Substitutions in a minibinder against a MarR family regulator

Our target was a MarR family winged helix-turn-helix transcriptional regulator from Bacilli.

Target sequence: MTINEIRMFNRYYTSILGVFDQQTFGLPYSMIDLRILGTIGRHDGITANTLIKTLNIKKSYLSRIVSKLEKDGYIIKQKNQHDSRSFNLYLTKNGTQLNDFIEKNQTNK

Starting binder: PSENEIREYVLEVFDKNGNEILELPLKVREGEPVMTAGQVKGDEKTAKEVAKAVKKALEKYFSAEVDAKALLIGNKWSVMVAIKRPKLPQ

A model of the two together, with the target as the first chain:
């Protein structure tokens, strides 16, 4: 199909510091964004209120992250039948694939 | 040589027309896992083909097990890679 060439260009750079940190794996998400994604993956149908309590984060901050993850196609919201002001959160197929890749390849922090 | 040496690489993938379709920067220390991602210029099929090719290239270059997957990241087809215990080439 489409690939003609792969090149590996070496930019020799020696770091003398002991800690090497690629914070979010080159992703356009923060570590807390990814933690929220993973929490939804482990607790299918978790409510926003439960996330706020579990992660001890501000409601407005969670709201922004949920909107970002929904816009990017990683989660969906479903209105909670028992609390009309709440919603249940689920991973999409794309969200599951991203989260599964991270969890499979991540060693304990 | 430093015991904490970190080498920086850029992996570049080109299509048949000479267009660069992936640029994947890598910061690698001997034996330490690397996980990173880069946007692929192309559709899902292209991203999957790139993931397979990049996996093979990185496995050979670093003498290491590599996982690679085409994923939508920020609504853009991308490749995410994980290199286990990379061995720095001589």

All the structures and binding outcomes described here came from computation, and none was measured.

We began with K69E, in the binder's fourth strand, where Lys69 lay against the target's helical residues Gln97 and Phe101. The variant scored about level with the starting design, which remained the incumbent, our best so far. Glutamate kept Phe101 and let go of Gln97, so a positive charge did not seem essential here.

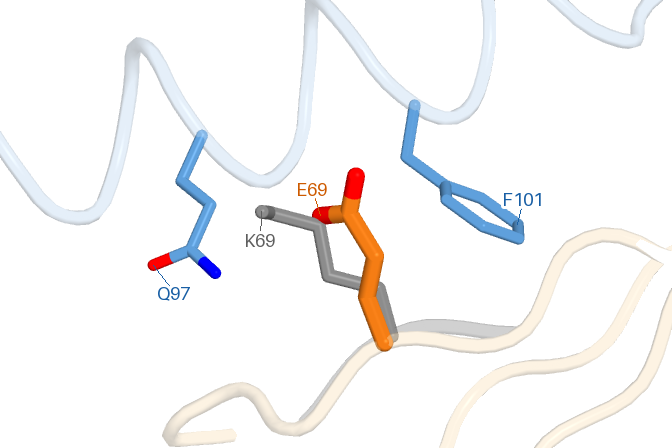
K69E beside the target's Gln97 and Phe101, with the old side chain gray, the new one orange and target residues blue. Dashes in these pictures mark polar contacts in a single prediction; a bond that most other predictions lack is treated as absent in the text.

Two residues along, L71F replaced a leucine that rested on the target's Gln97 and Leu98. This substitution was computed to be unfavorable. The ring added a contact with Phe101, but the binder's Asp67 lost its hydrogen bond to the target's Asn105, and other packing shifted. The extra bulk may have disturbed its neighbors.

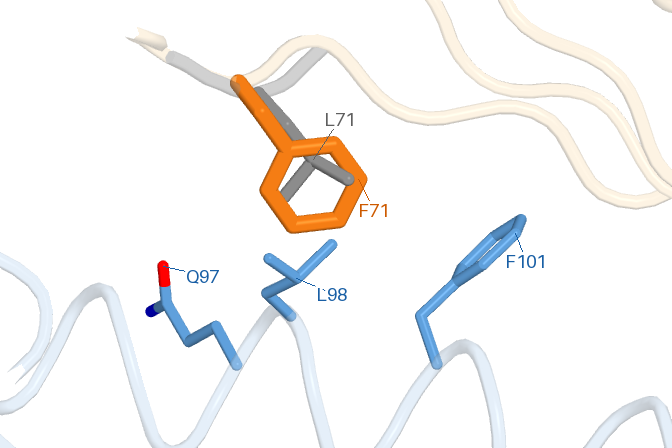
L71F with the target's Gln97, Leu98 and Phe101.

Next came E8L, in the first strand. Glu8 paired its backbone with the target's Arg11 and touched both that residue and Tyr13. Predicted affinity was essentially unchanged, and the incumbent stayed. Leucine reached Leu17 and Phe20 instead while keeping the backbone pairing, which perhaps mattered more than the side chain.

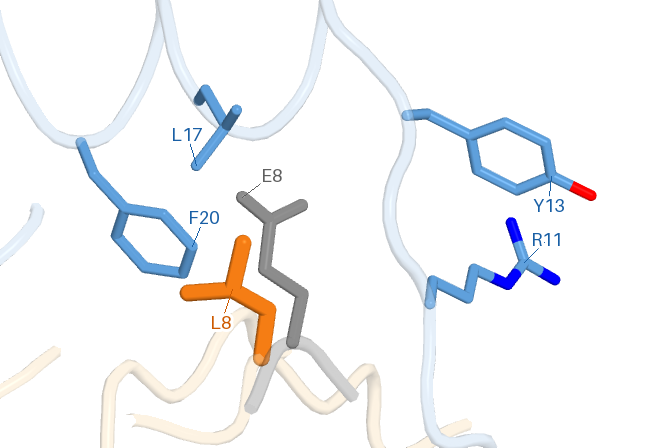
E8L with the target's Arg11, Tyr13, Leu17 and Phe20.

The fourth step combined N4D, K16E and L72I. The binder's loop residue Asn4 had no stable partner. Lys16, in another loop, touched and hydrogen-bonded to the target's Met1 and paired backbones with Thr2. Leu72, in the fourth strand, met Asn94 and bonded through its backbone to Tyr74. The combination scored below the incumbent. Asp4 remained unengaged and Ile72 kept leucine's contacts, while Glu16 lost Met1. That loss was a plausible cause, though the substitutions could not be separated.

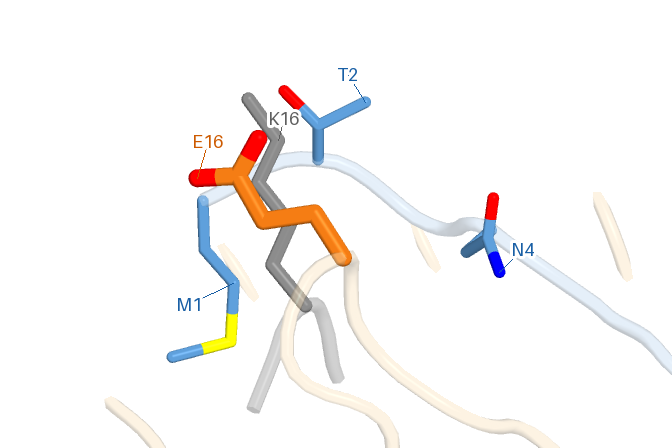
K16E with the target's Met1, Thr2 and Asn4.

We then came to M35L, in the third strand, where methionine spanned the target's Phe25, Phe101, Asn105 and Gln106. The substitution was expected to reduce affinity. Of those partners, leucine held only Phe101. Both side chains are hydrophobic, but the shorter, branched one probably could not follow this surface as flexible methionine did.

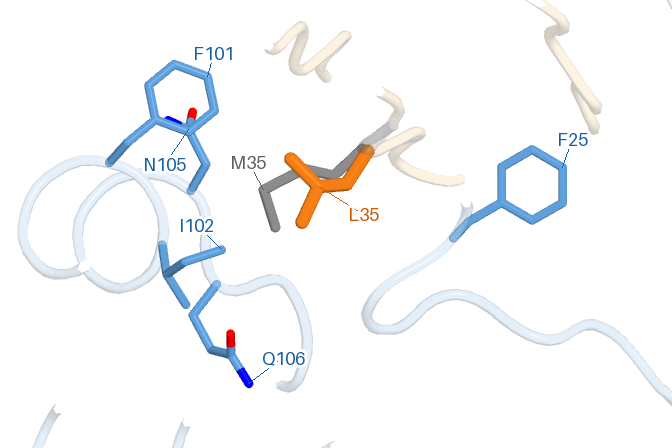
M35L with the target's Phe25, Phe101, Ile102, Asn105 and Gln106.

K16L changed only the binder's loop lysine that contacted the target's Met1 and Thr2. It scored below the incumbent. Leucine kept the backbone bond to Thr2 and settled against Thr2 and Asn4, but, like glutamate, gave up Met1. Lysine's reach or positive charge may have suited this end of the target better.

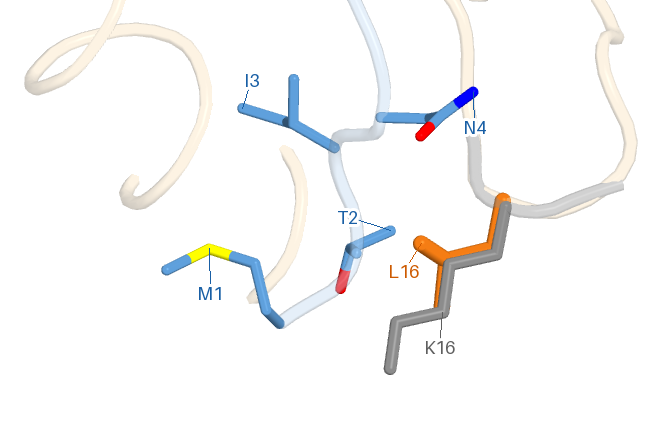
K16L with the target's Met1, Thr2, Ile3 and Asn4.

With K69L we revisited the fourth-strand lysine lying on the target's Gln97 and Phe101. The computed effect was about neutral, so it was not kept. Leucine retained both partners, although the binder's Leu71 came away from Gln97 and Leu98. Position 69 had now tolerated positive, negative and nonpolar side chains, all of which touched Phe101.

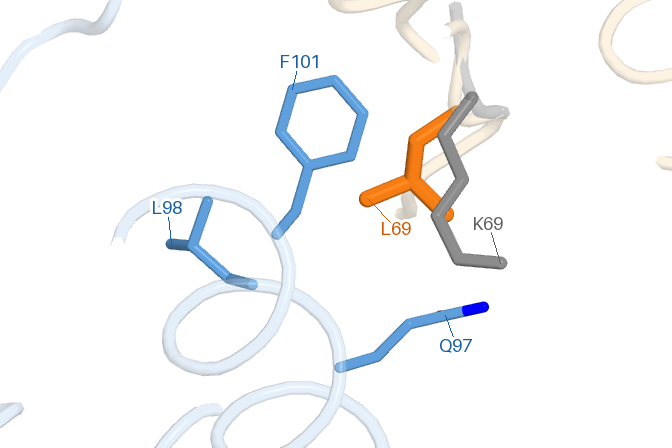
K69L with the target's Gln97, Leu98 and Phe101.

The eighth step brought together E8N, K27R and A37T, in the binder's first, second and third strands. Glu8 contacted the target's Arg11 and Tyr13, Lys27 only grazed Phe20 and Gln22, and Ala37 paired backbones with Phe25. Together they were expected to enhance affinity, and this design became the incumbent. Asn8 kept just the backbone pairing, and Arg27 found no steady partner. Thr37 preserved its pairing, added a hydrogen bond to the Phe25 backbone and nestled against Gly26 and Leu27. Threonine's hydroxyl and methyl groups offered an attractive explanation, but it was never tested alone.

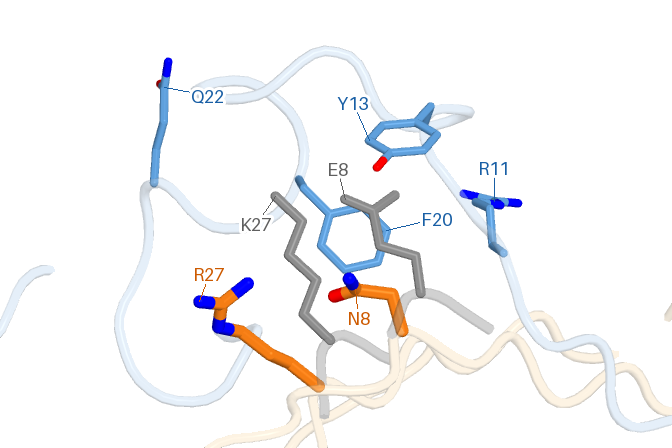
E8N and K27R with the target's Arg11, Tyr13, Phe20 and Gln22.

Onto that design went K16E, M35I and L72K. The binder's Lys16 now made only its backbone bond to the target's Thr2, Leu72 bonded to Tyr74, and Met35 covered Phe25, Phe101, Ile102, Asn105 and Gln106. This variant scored far below the incumbent. No reliable bound arrangement emerged, so there were no new contacts to interpret. Positions 16 and 35 had looked sensitive before, but no single substitution could be blamed.

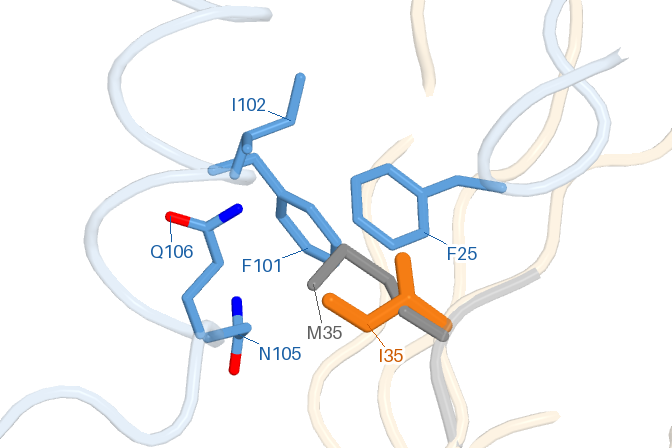
M35I with the target's Phe25, Phe101, Ile102, Asn105 and Gln106.

D67H altered a fourth-strand aspartate that touched the target's Phe101, formed a salt bridge with Lys104 and hydrogen-bonded to Asn105. It was computed to be favorable and gave us a new incumbent. Histidine gave up both polar links and lay against Phe101 and Asn105. Meanwhile, the binder's Gly31 and Pro33 engaged Asn108, and its Lys84 bonded to the Lys104 backbone. A flat ring may have fitted the helix better and helped the target's tail settle.

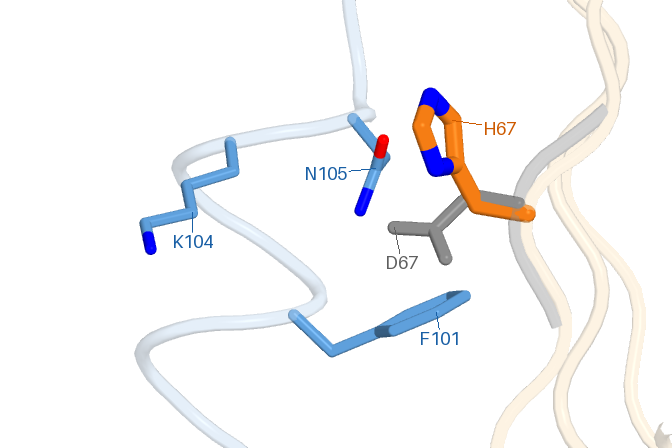
D67H with the target's Phe101, Lys104 and Asn105.

Then came R7L, R27N and L72E, in the binder's first, second and fourth strands. Arg7 brushed the target's Asn10, Arg27 now rested on Gln22, and Leu72 made its backbone bond to Tyr74. The set was expected to reduce affinity and was dropped. Leu7 met Tyr12, Asn27 added a backbone hydrogen bond to Gln22, and Glu72 kept Tyr74, while the binder's Ile73 lost the target's Leu27. These contacts did not clearly explain the decline.

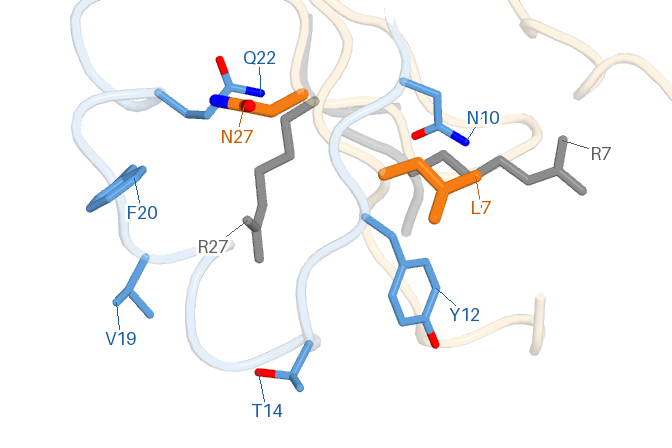
R27N and R7L with the target's Asn10, Tyr12, Thr14, Val19, Phe20 and Gln22.

P33F replaced a binder loop proline that sat against Thr107 and Asn108 in the target's tail. The variant scored below the incumbent. Phenylalanine lay on Asn105 and Gln106 instead, the binder's Gly31 lost its bond to Asn108, and its Lys84 switched backbone partners. Compact, rigid proline had probably held the loop in a shape that suited the tail.

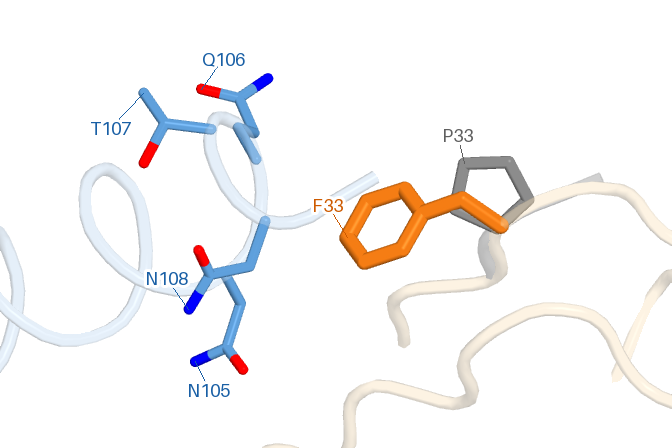
P33F with the target's Asn105, Gln106, Thr107 and Asn108.

The thirteenth step joined F14W, A57F and V81T. The binder's Phe14, in the first strand, paired backbones with the target's Asn4 and Glu5 and leaned on Glu5 and Arg7. Ala57, in the helix, touched Ile6, and Val81, in the fifth strand, skimmed Phe101. Predicted affinity hardly moved, and the incumbent stood. Trp14 kept the pairing but lost the packing on Glu5, Phe57 also reached Met8, and Thr81 stayed peripheral. There seemed to be room for larger rings, though gains and losses may have cancelled.

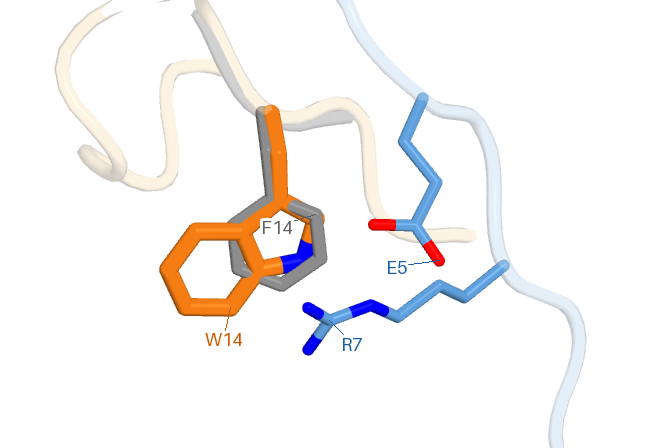
F14W with the target's Glu5 and Arg7.

I73V shortened a fourth-strand isoleucine that pressed on the target's loop residues Leu27 and Pro28. It scored about even with the incumbent and was not adopted. Valine kept both contacts, suggesting that either branched hydrophobic side chain could serve.

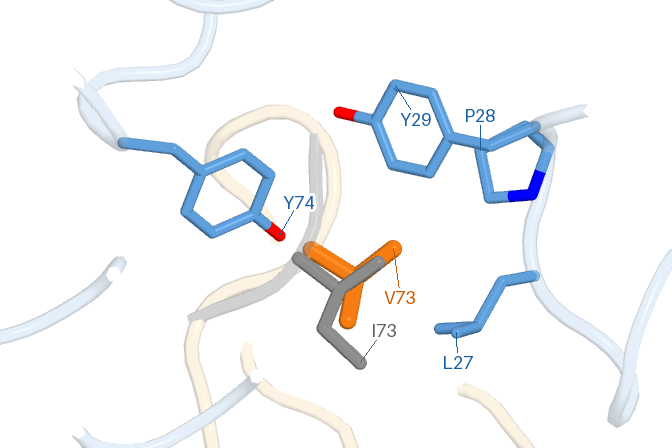
I73V with the target's Leu27, Pro28, Tyr29 and Tyr74.

L26P fell in the binder's second strand, where leucine packed against the target's Met8. This substitution was computed to be unfavorable. The binding pose shifted, leaving proline only glancing Gln22. The binder's Asn8 lost its pairing with Arg11, and its Tyr9 left Met8 and Phe9. Proline lacks a backbone amide hydrogen and fits strands poorly, so it probably distorted the sheet as well as removing a hydrophobic contact.

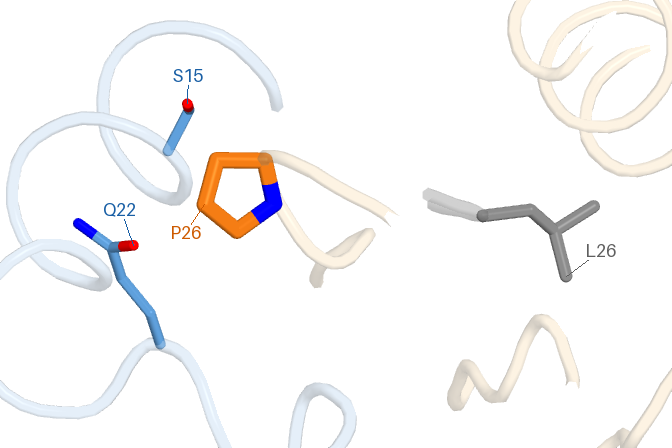
L26P with the target's Ser15 and Gln22, the old binder overlaid on the new pose.

G74A added a methyl group to a binder loop glycine that, in the incumbent, only lightly touched the target's Tyr29, Asp72 and Tyr74. It was expected to enhance affinity and was carried forward. Ala74 made a backbone hydrogen bond to Tyr74. Since alanine is less flexible than glycine, it may have steadied the loop in a position to make that bond.

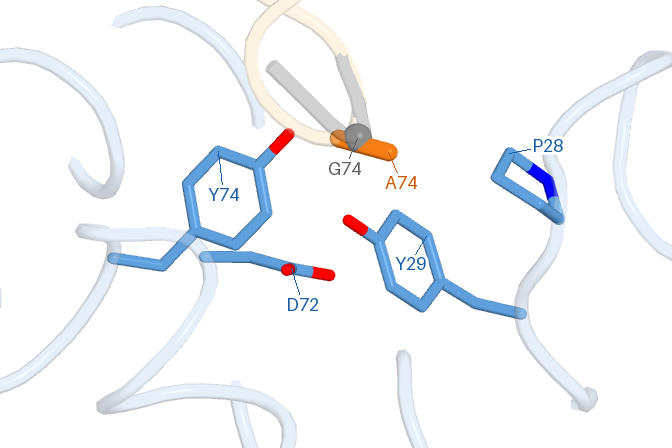
G74A with the target's Pro28, Tyr29, Asp72 and Tyr74.

That design was the best overall. It carried E8N, K27R, A37T, D67H and G74A, scored far above the start and had a confidently predicted interface.

Final binder: PSENEIRNYVLEVFDKNGNEILELPLRVREGEPVMTTGQVKGDEKTAKEVAKAVKKALEKYFSAEVHAKALLIANKWSVMVAIKRPKLPQ

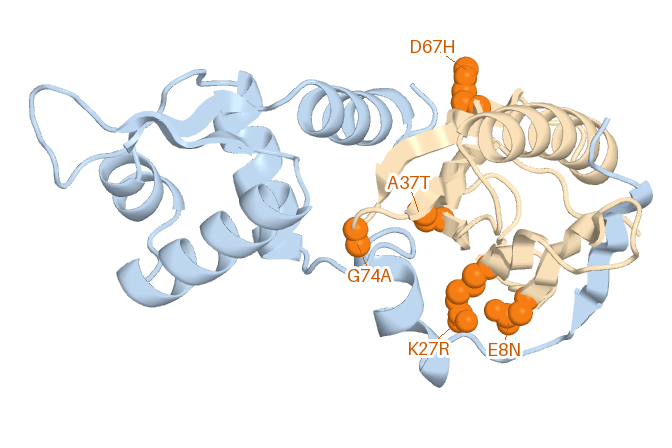
The whole final complex, with the target pale blue, the binder pale orange and side chains differing from the start as orange spheres.

So what did this target want? The predictions favored a binder strand, from position 8 to 14, paired backbone to backbone with the target's stretch from Asn4 to Arg11. Hydrophobic binder residues, including Leu11, Val13, Leu26, Val50 and Tyr61, covered the target's Ile3, Ile6 and Met8, while the binder's Lys16 and Glu49 held Thr2. Of these supporting residues, only Lys16 and Leu26 were varied, and both were best left alone.

Around the target's Phe25 and Phe101, the predictions favored flexible methionine at binder position 35, histidine at 67 and leucine at 71, supported by the untested Met80 and Ala82. Threonine at 37 belonged to a favorable combination. In the binder's loops, proline at 33 suited the target's tail and alanine at 74 suited Tyr74. Positions 8 and 69 were permissive, and 73 accepted isoleucine or valine. The things to avoid were proline in the strand at 26, branched replacements at 35, bulky rings at 33 or 71, and leucine or probably glutamate at 16.